The starting design is a 63-residue minibinder that sits against the ATP-binding protein of an amino acid ABC transporter from Pseudomonadota, making contact through a helix, two strands and its tail.

Target sequence: MKTGIEVRDLAASYGEGRKQVSVFTDLTFKIGLGEIAMVIGPSGAGKSTLLNAVAGMHPLDSGSVVLAVDHPNGGIQHTPDQGLKPRDRRRVGIAYQKPNLWSHLNVRENLLHPQRWLLGRPRREARERADALLEAMGVSEYANAPVTDLSGGQAQRVGILRSLALEPDVLLLDEVTASQDPQNAQLVFELLRDYVQRTQCTVLTISHDMGFVERIADQVLFLADGRLRNGGPPKSVFRGETDPEIAAFVQGENAA

Starting design: GLEVLGEIRKGDNLYTALWDPDTGLQYVRTTDKDGNVTLKKPDTEFYTDIFMEAAQHFMITPQ

Here is the predicted structure of the unmutated complex.
Amino acid sequence: MKTGIEVRDLAASYGEGRKQVSVFTDLTFKIGLGEIAMVIGPSGAGKSTLLNAVAGMHPLDSGSVVLAVDHPNGGIQHTPDQGLKPRDRRRVGIAYQKPNLWSHLNVRENLLHPQRWLLGRPRREARERADALLEAMGVSEYANAPVTDLSGGQAQRVGILRSLALEPDVLLLDEVTASQDPQNAQLVFELLRDYVQRTQCTVLTISHDMGFVERIADQVLFLADGRLRNGGPPKSVFRGETDPEIAAFVQGENAA
Amino acid sequence: GLEVLGEIRKGDNLYTALWDPDTGLQYVRTTDKDGNVTLKKPDTEFYTDIFMEAAQHFMITPQ
Repeated sequence: MKTGIEVRDLAASYGEGRKQVSVFTDLTFKIGLGEIAMVIGPSGAGKSTLLNAVAGMHPLDSGSVVLAVDHPNGGIQHTPDQGLKPRDRRRVGIAYQKPNLWSHLNVRENLLHPQRWLLGRPRREARERADALLEAMGVSEYANAPVTDLSGGQAQRVGILRSLALEPDVLLLDEVTASQDPQNAQLVFELLRDYVQRTQCTVLTISHDMGFVERIADQVLFLADGRLRNGGPPKSVFRGETDPEIAAFVQGENAA
Repeated sequence: GLEVLGEIRKGDNLYTALWDPDTGLQYVRTTDKDGNVTLKKPDTEFYTDIFMEAAQHFMITPQ
């Protein structure tokens, strides 16, 4: 079985010295190549810290992360002593609930120019890709608009598209459907599933939307009490055929 | 004028990726701990990597 992400003995914390507060220790898990793994768990469990640690955005206290392990473009390792190299970092896409868009660039330019700057893509090709992505997410009418004209949900979708424009081998998503109605969440699904199937991109995502988890995940991971546990595929989780604590958590979120 | 694409701190230095929208030229501005500023084109492996890292850092920093 091919691996997309492998994490071994991972520890992360906030603060320094005697004020250091551990978020988790000794996390070990794998995600299959071209699979979408969802991290669920109670608020404050450290889900965003885990995503940022895997992404190389939060320092590792110990352990190792290998991204794109069996991907055709080769694996990317980082450890406490050696972070991601800049050339490798461009292969790792990240999208947040509130994206950090360049306000001096319009919507198209936010997708187009990173391709030119980071990939060296010819301008015509970069524009064609930007326009196709905007069409797929239903935001083509805003292509020439300032990013300040976008609703929160539209900005969120543009942030996802900017990451995809760089054709990542690993994609890390933090609550990226939180501002979306069901129709727009479906567009995000369709784009992510299509991209993953075409490219063998491996996805790690955080969501509190159990409908999203059930529909798009290949694997459910549960983070609580400084530990990460594999809930298995969504069918097992939503049928209660998994760890009882995970099943109970999902039942509580579904009732809400 | 030059537009900021992002910044990254490495040790005592702040590196700023800059872009001139009129010419398409790219630059890295280095600000040291004493506030001294230098401006370089990203024409070595080091400065090319710094430009990429600084610009990408903006994209992947949560709000």

The binder's helix runs from the target's Pro86 and Arg87, past Trp117 and Leu118, toward Trp102 and Tyr96. Its first strand lies beside the target loop bearing Trp102 and His104, and its tail reaches the target's Lys98. All structures and outcomes here are computed predictions, and none has been measured in an experiment. Each design is compared with the parent, the best design up to that point.

## Design 1: Ile60

Problem: In the binder's helix, Ile60 rests against the target's Met57 and Ile94, and its backbone hydrogen-bonds to Tyr96. What follows from changing isoleucine 60 to glycine?

Solution: The calculation strongly favors this design, which becomes the parent. Gly60 keeps the bond to Tyr96, while the binder's Met52 and Gln56 gain contacts with the target's Pro86. Hydrogen bonds to the target's Arg90, His104 and Arg162 are lost. Removing the side chain may let the helix settle more comfortably.

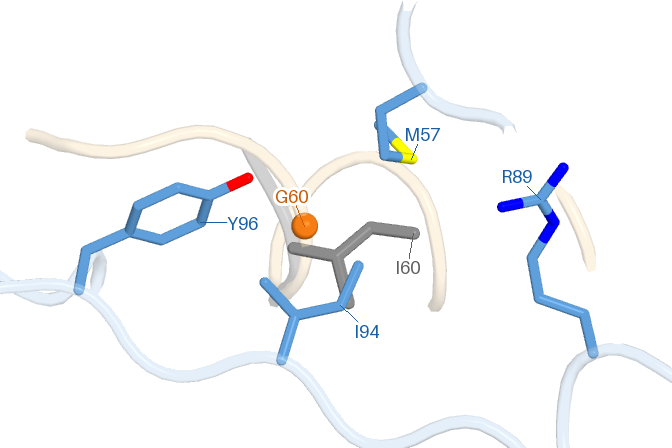
Isoleucine 60 (gray) to glycine (orange), with the target's Met57, Arg89, Ile94 and Tyr96 in blue. Throughout, dashed lines are the polar contacts of just the one model drawn; a bond that most other predictions lack is treated as absent in the text.

## Design 2: Val4

Problem: Val4, in the binder's first strand, only grazes the target's Trp102 and His104. How does changing valine 4 to tyrosine fare?

Solution: It is predicted to be tolerated, without benefit, so the parent stays. Tyr4 merely brushes Trp102, suggesting that the ring finds little to engage.

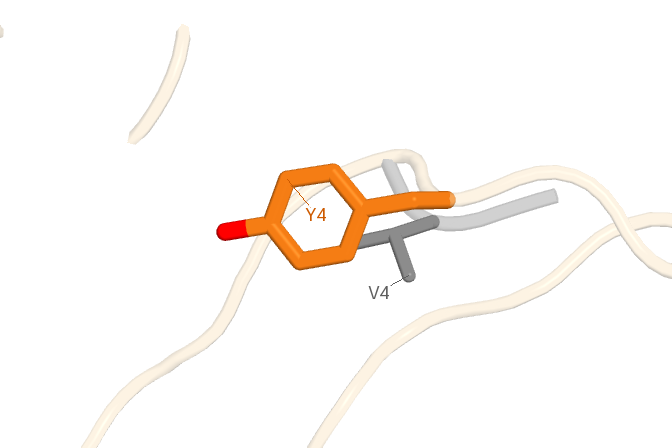
Valine 4 to tyrosine, with no target residue near enough to show.

## Design 3: Phe58

Problem: The binder's helix lays Phe58 against the target's Asn100, Leu101 and Trp102, with a hydrogen bond from its backbone to Asn100. What does changing phenylalanine 58 to valine do?

Solution: It is predicted to weaken binding greatly, and Phe58 is kept. No reliable pose emerges, so the new contacts are unknown. Valine is probably too short to cover this loop as a ring does.

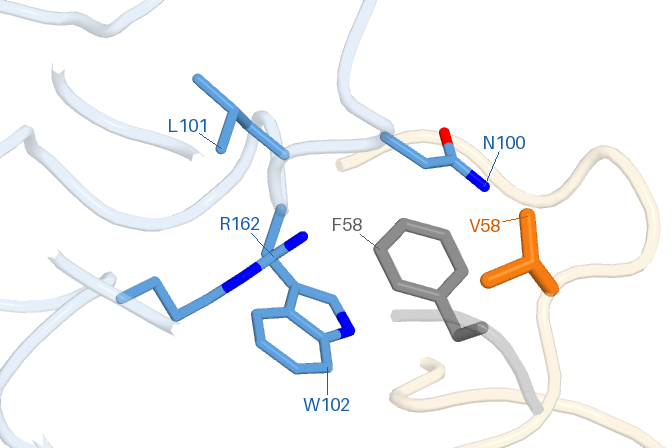
Phenylalanine 58 to valine, overlaid on the parent's pose beside the target's Asn100, Leu101, Trp102 and Arg162.

## Design 4: Gln56

Problem: Gln56, in the binder's helix, touches the target's Pro86, Arg89 and Leu118 and hydrogen-bonds to the Pro86 backbone. What comes of changing glutamine 56 to alanine?

Solution: The design is strongly disfavored by the calculation, and the parent stands. The binder cannot be placed with confidence. Alanine lacks both glutamine's reach and its hydrogen-bonding amide, and either loss could be responsible.

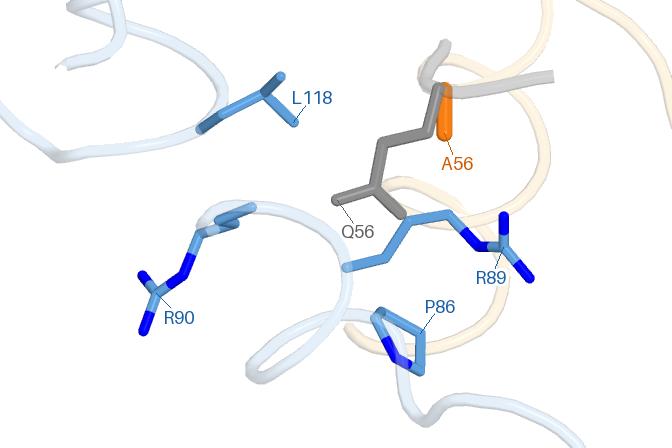
Glutamine 56 to alanine, overlaid on the parent's pose near the target's Pro86, Arg89, Arg90 and Leu118.

## Design 5: Glu3

Problem: On the binder's first strand, Glu3 leans on the target's His104. What is the effect of changing glutamate 3 to leucine?

Solution: This change is predicted to strengthen binding and is carried forward. Leu3 meets the same histidine. A nonpolar side chain may suit the ring's face better than a carboxylate, which is costly to shield from water.

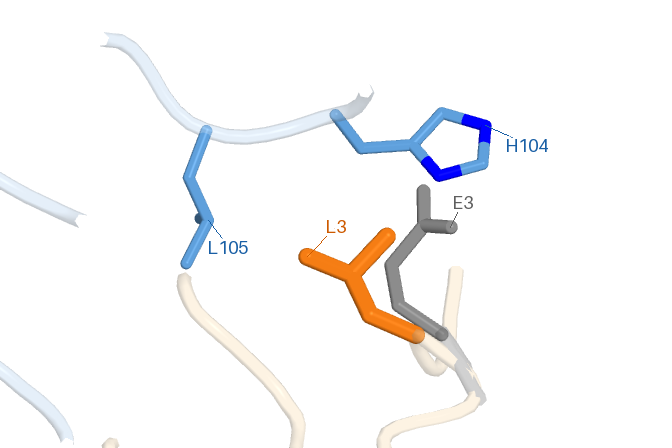
Glutamate 3 to leucine, beside the target's His104 and Leu105.

## Design 6: Pro42

Problem: Pro42 lies in a binder loop and has no consistent contact with the target. What happens on changing proline 42 to arginine?

Solution: Predicted binding is about the same, and proline stays. Arg42 hydrogen-bonds to the backbone of the target's Trp117, and the binder's Gln26 now touches that residue too. The cost of ordering a flexible arginine may offset these gains.

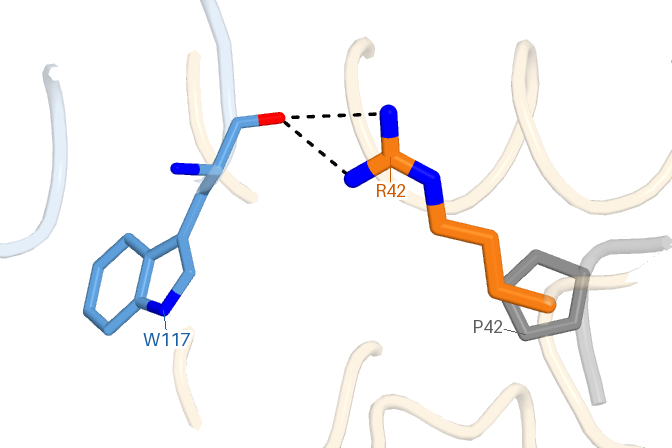
Proline 42 to arginine, with the target's Trp117.

## Design 7: Met59

Problem: The binder's helix sets Met59 among the target's Trp102, Arg162 and Leu166. How does the calculation treat methionine 59 to glutamine?

Solution: The change is predicted to be highly damaging and is dropped. The design has no dependable pose. Glutamine resembles methionine in length, so the likely trouble is burying a polar amide in a largely nonpolar pocket.

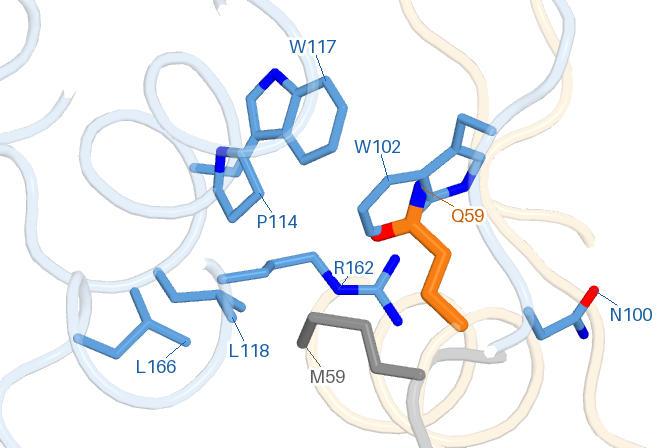
Methionine 59 to glutamine, overlaid on the parent's pose among target residues including Trp102, Pro114, Arg162 and Leu166.

## Design 8: Met52

Problem: Met52, in the binder's helix, contacts the target's Pro86, Arg87, Arg90 and Leu118. What results from changing methionine 52 to phenylalanine?

Solution: The calculation strongly disfavors it, so methionine remains. Phe52 keeps only Arg90 and Leu118. The binder's His57 picks up the target's Met57, but its Gln56 loses both packing and hydrogen bonding with Pro86. A rigid ring probably cannot follow this surface as methionine does, and so disturbs its neighbor.

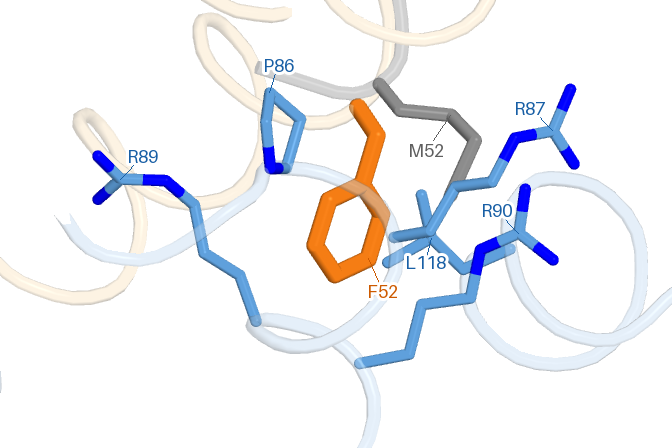
Methionine 52 to phenylalanine, with the target's Pro86, Arg87, Arg89, Arg90 and Leu118.

## Design 9: Ala55

Problem: Ala55, in the binder's helix, only just reaches the target's Trp102. What does changing alanine 55 to glutamine bring?

Solution: Binding is predicted to weaken sharply, and the parent is retained. Gln55 presses on the target's Trp117, while the binder's Phe51 loses that tryptophan and its Met59 loses the target's Leu166. The long, polar side chain seems to disrupt the nonpolar packing around it.

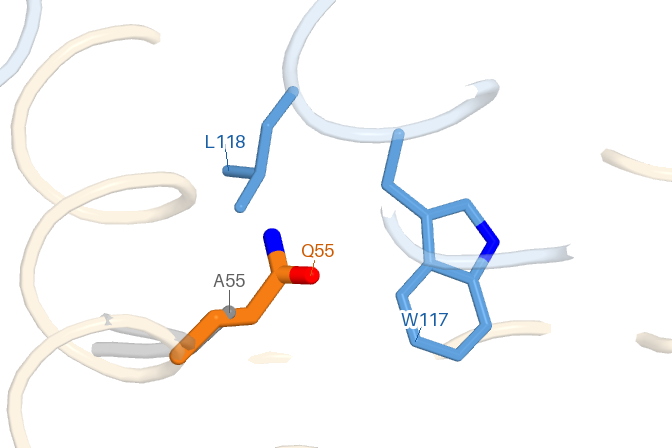
Alanine 55 to glutamine, near the target's Trp117 and Leu118.

## Design 10: Ala55

Problem: The parent still has Ala55, in faint contact with the target's Trp102. What about changing alanine 55 to valine?

Solution: Valine is predicted to be advantageous, and this design becomes the parent. Val55 nestles against the target's Trp102 and Leu118. A compact nonpolar group appears to fill spare room without displacing its neighbors.

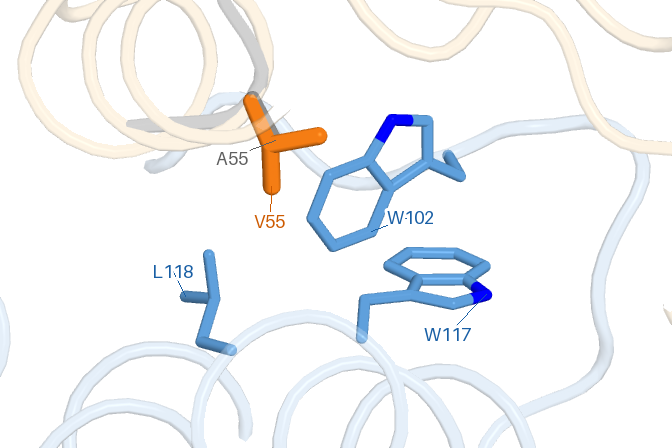
Alanine 55 to valine, with the target's Trp102, Trp117 and Leu118.

## Design 11: Phe58

Problem: The binder's Phe58 covers the target's Asn100, Leu101 and Trp102, with its backbone bonded to Asn100. How does changing phenylalanine 58 to tyrosine turn out?

Solution: The calculation has no clear preference, so phenylalanine stays. Tyr58 covers the same residues and hydrogen-bonds to Asn100 and the Leu101 backbone. Taken with the valine result, this suggests that the ring matters and the hydroxyl adds little.

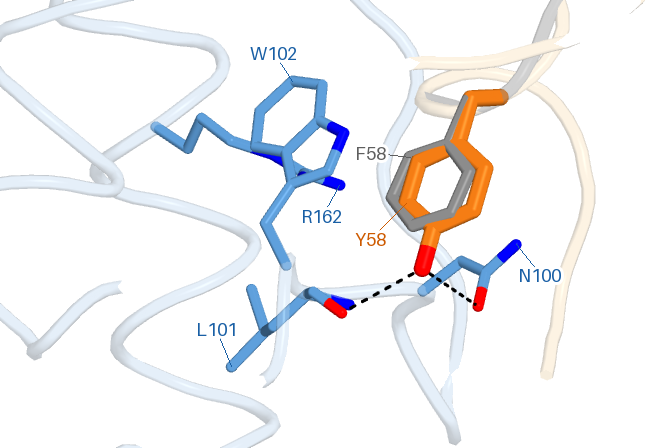
Phenylalanine 58 to tyrosine, beside the target's Asn100, Leu101, Trp102 and Arg162.

## Design 12: Met59

Problem: The binder's Met59 touches the target's Trp102, Arg162 and Leu166. What follows from changing methionine 59 to leucine?

Solution: Leucine is predicted to be tolerated, though it is not adopted. It holds Trp102 and Arg162 but gives up Leu166. Nonpolar character seems to count for more here than methionine's full reach.

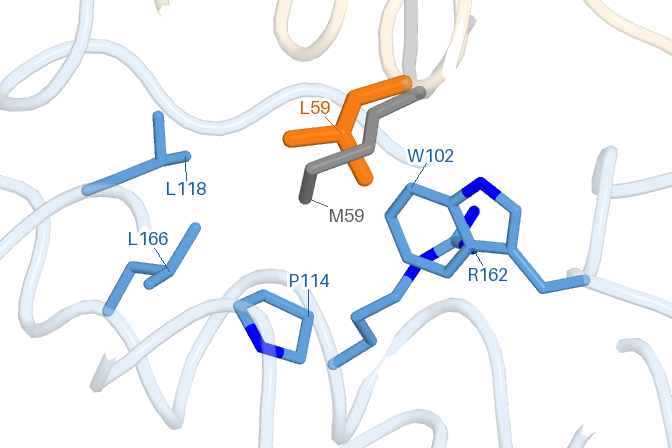
Methionine 59 to leucine, among the target's Trp102, Pro114, Leu118, Arg162 and Leu166.

## Design 13: Met59

Problem: With the parent's Met59 still against the target's Trp102, Arg162 and Leu166, what does changing methionine 59 to isoleucine do?

Solution: The change is predicted to be neutral, leaving the parent in place. Ile59 also touches Trp102 and Arg162 without Leu166, and the binder's Gln63 gains contact with the target's Asn100. The pocket apparently accepts several nonpolar shapes of similar size.

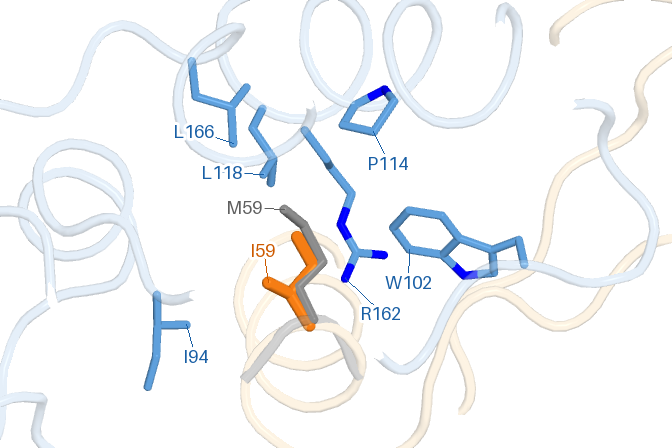
Methionine 59 to isoleucine, among target residues including Ile94, Trp102, Arg162 and Leu166.

## Design 14: Thr48

Problem: Thr48, in the binder's helix, skims the target's Arg87. What is the effect of changing threonine 48 to glutamate?

Solution: Predicted binding hardly moves, and threonine is kept. Glu48 forms a salt bridge with Arg87, while the binder's Met52 loses the target's Arg90. The binder's Asp49 already pairs with Arg87, so another acid may have little to add.

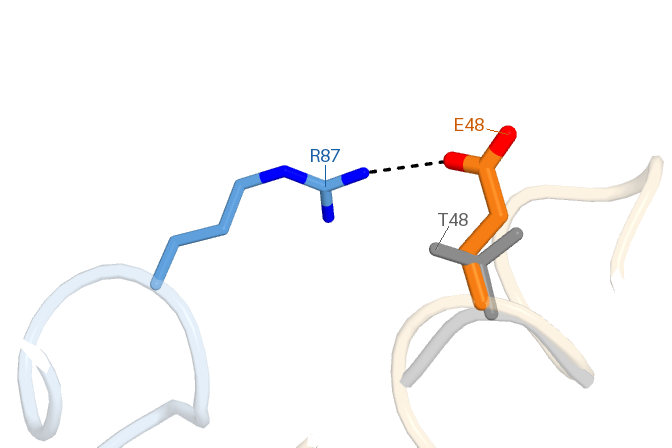
Threonine 48 to glutamate, with the target's Arg87.

## Design 15: Val55

Problem: The binder's Val55 sits against the target's Trp102 and Leu118. How does changing valine 55 to phenylalanine fare?

Solution: It is predicted to be very damaging, so valine remains. Phe55 touches the target's Pro114 and Trp117 as well as Trp102 and Leu118. However, the binder's Phe51 loses Trp117, and its Met52 loses the target's Arg87. Like glutamine, the ring probably reaches too far and crowds out existing contacts.

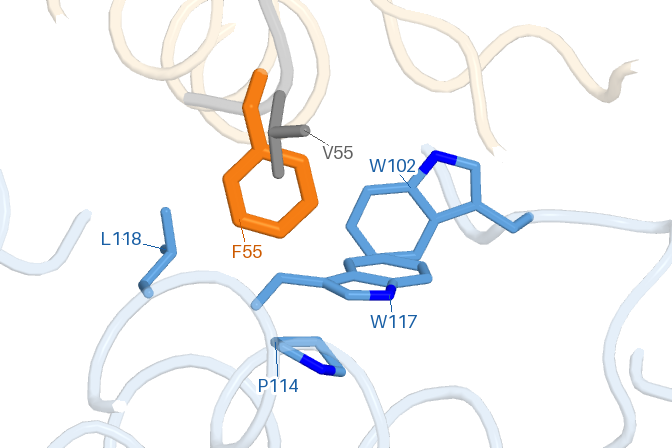
Valine 55 to phenylalanine, with the target's Trp102, Pro114, Trp117 and Leu118.

## What the predictions favor

Design 10 is the best of the series and is strongly favored by the calculation over the start. It combines isoleucine 60 to glycine, glutamate 3 to leucine and alanine 55 to valine, and its interface is modelled with confidence.

Final design: GLLVLGEIRKGDNLYTALWDPDTGLQYVRTTDKDGNVTLKKPDTEFYTDIFMEAVQHFMGTPQ

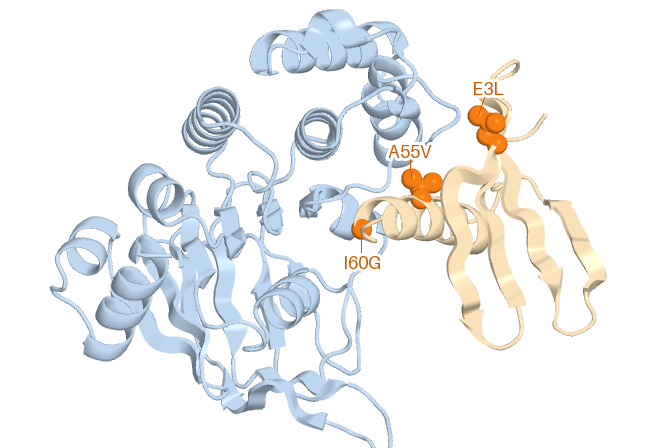
The final complex, with the target in pale blue, the binder in pale orange and the side chains that differ from the start as orange spheres.

The predictions favor a binder helix with a closely fitted, mostly nonpolar face against the target's Trp102, Trp117 and Leu118. On the binder, that means an aromatic ring at 58, methionine, leucine or isoleucine at 59, a compact valine at 55 and a flexible methionine at 52. Glutamine at 56 supplies a hydrogen bond to the target's Pro86 backbone. Glycine is preferred to isoleucine at binder position 60, and leucine to glutamate at 3. The binder's Leu5, Trp19 and Phe51 also meet the target's Trp117, and its Asp49 pairs with Arg87, though no design tests these positions.

The calculation argues against glutamine at binder positions 55 or 59, a bulky ring at 52 or 55, and shortened side chains at 56 or 58. Added hydrogen bonds or salt bridges from positions 42 and 48 bring no clear predicted gain, so the fit of the central side chains appears to matter most.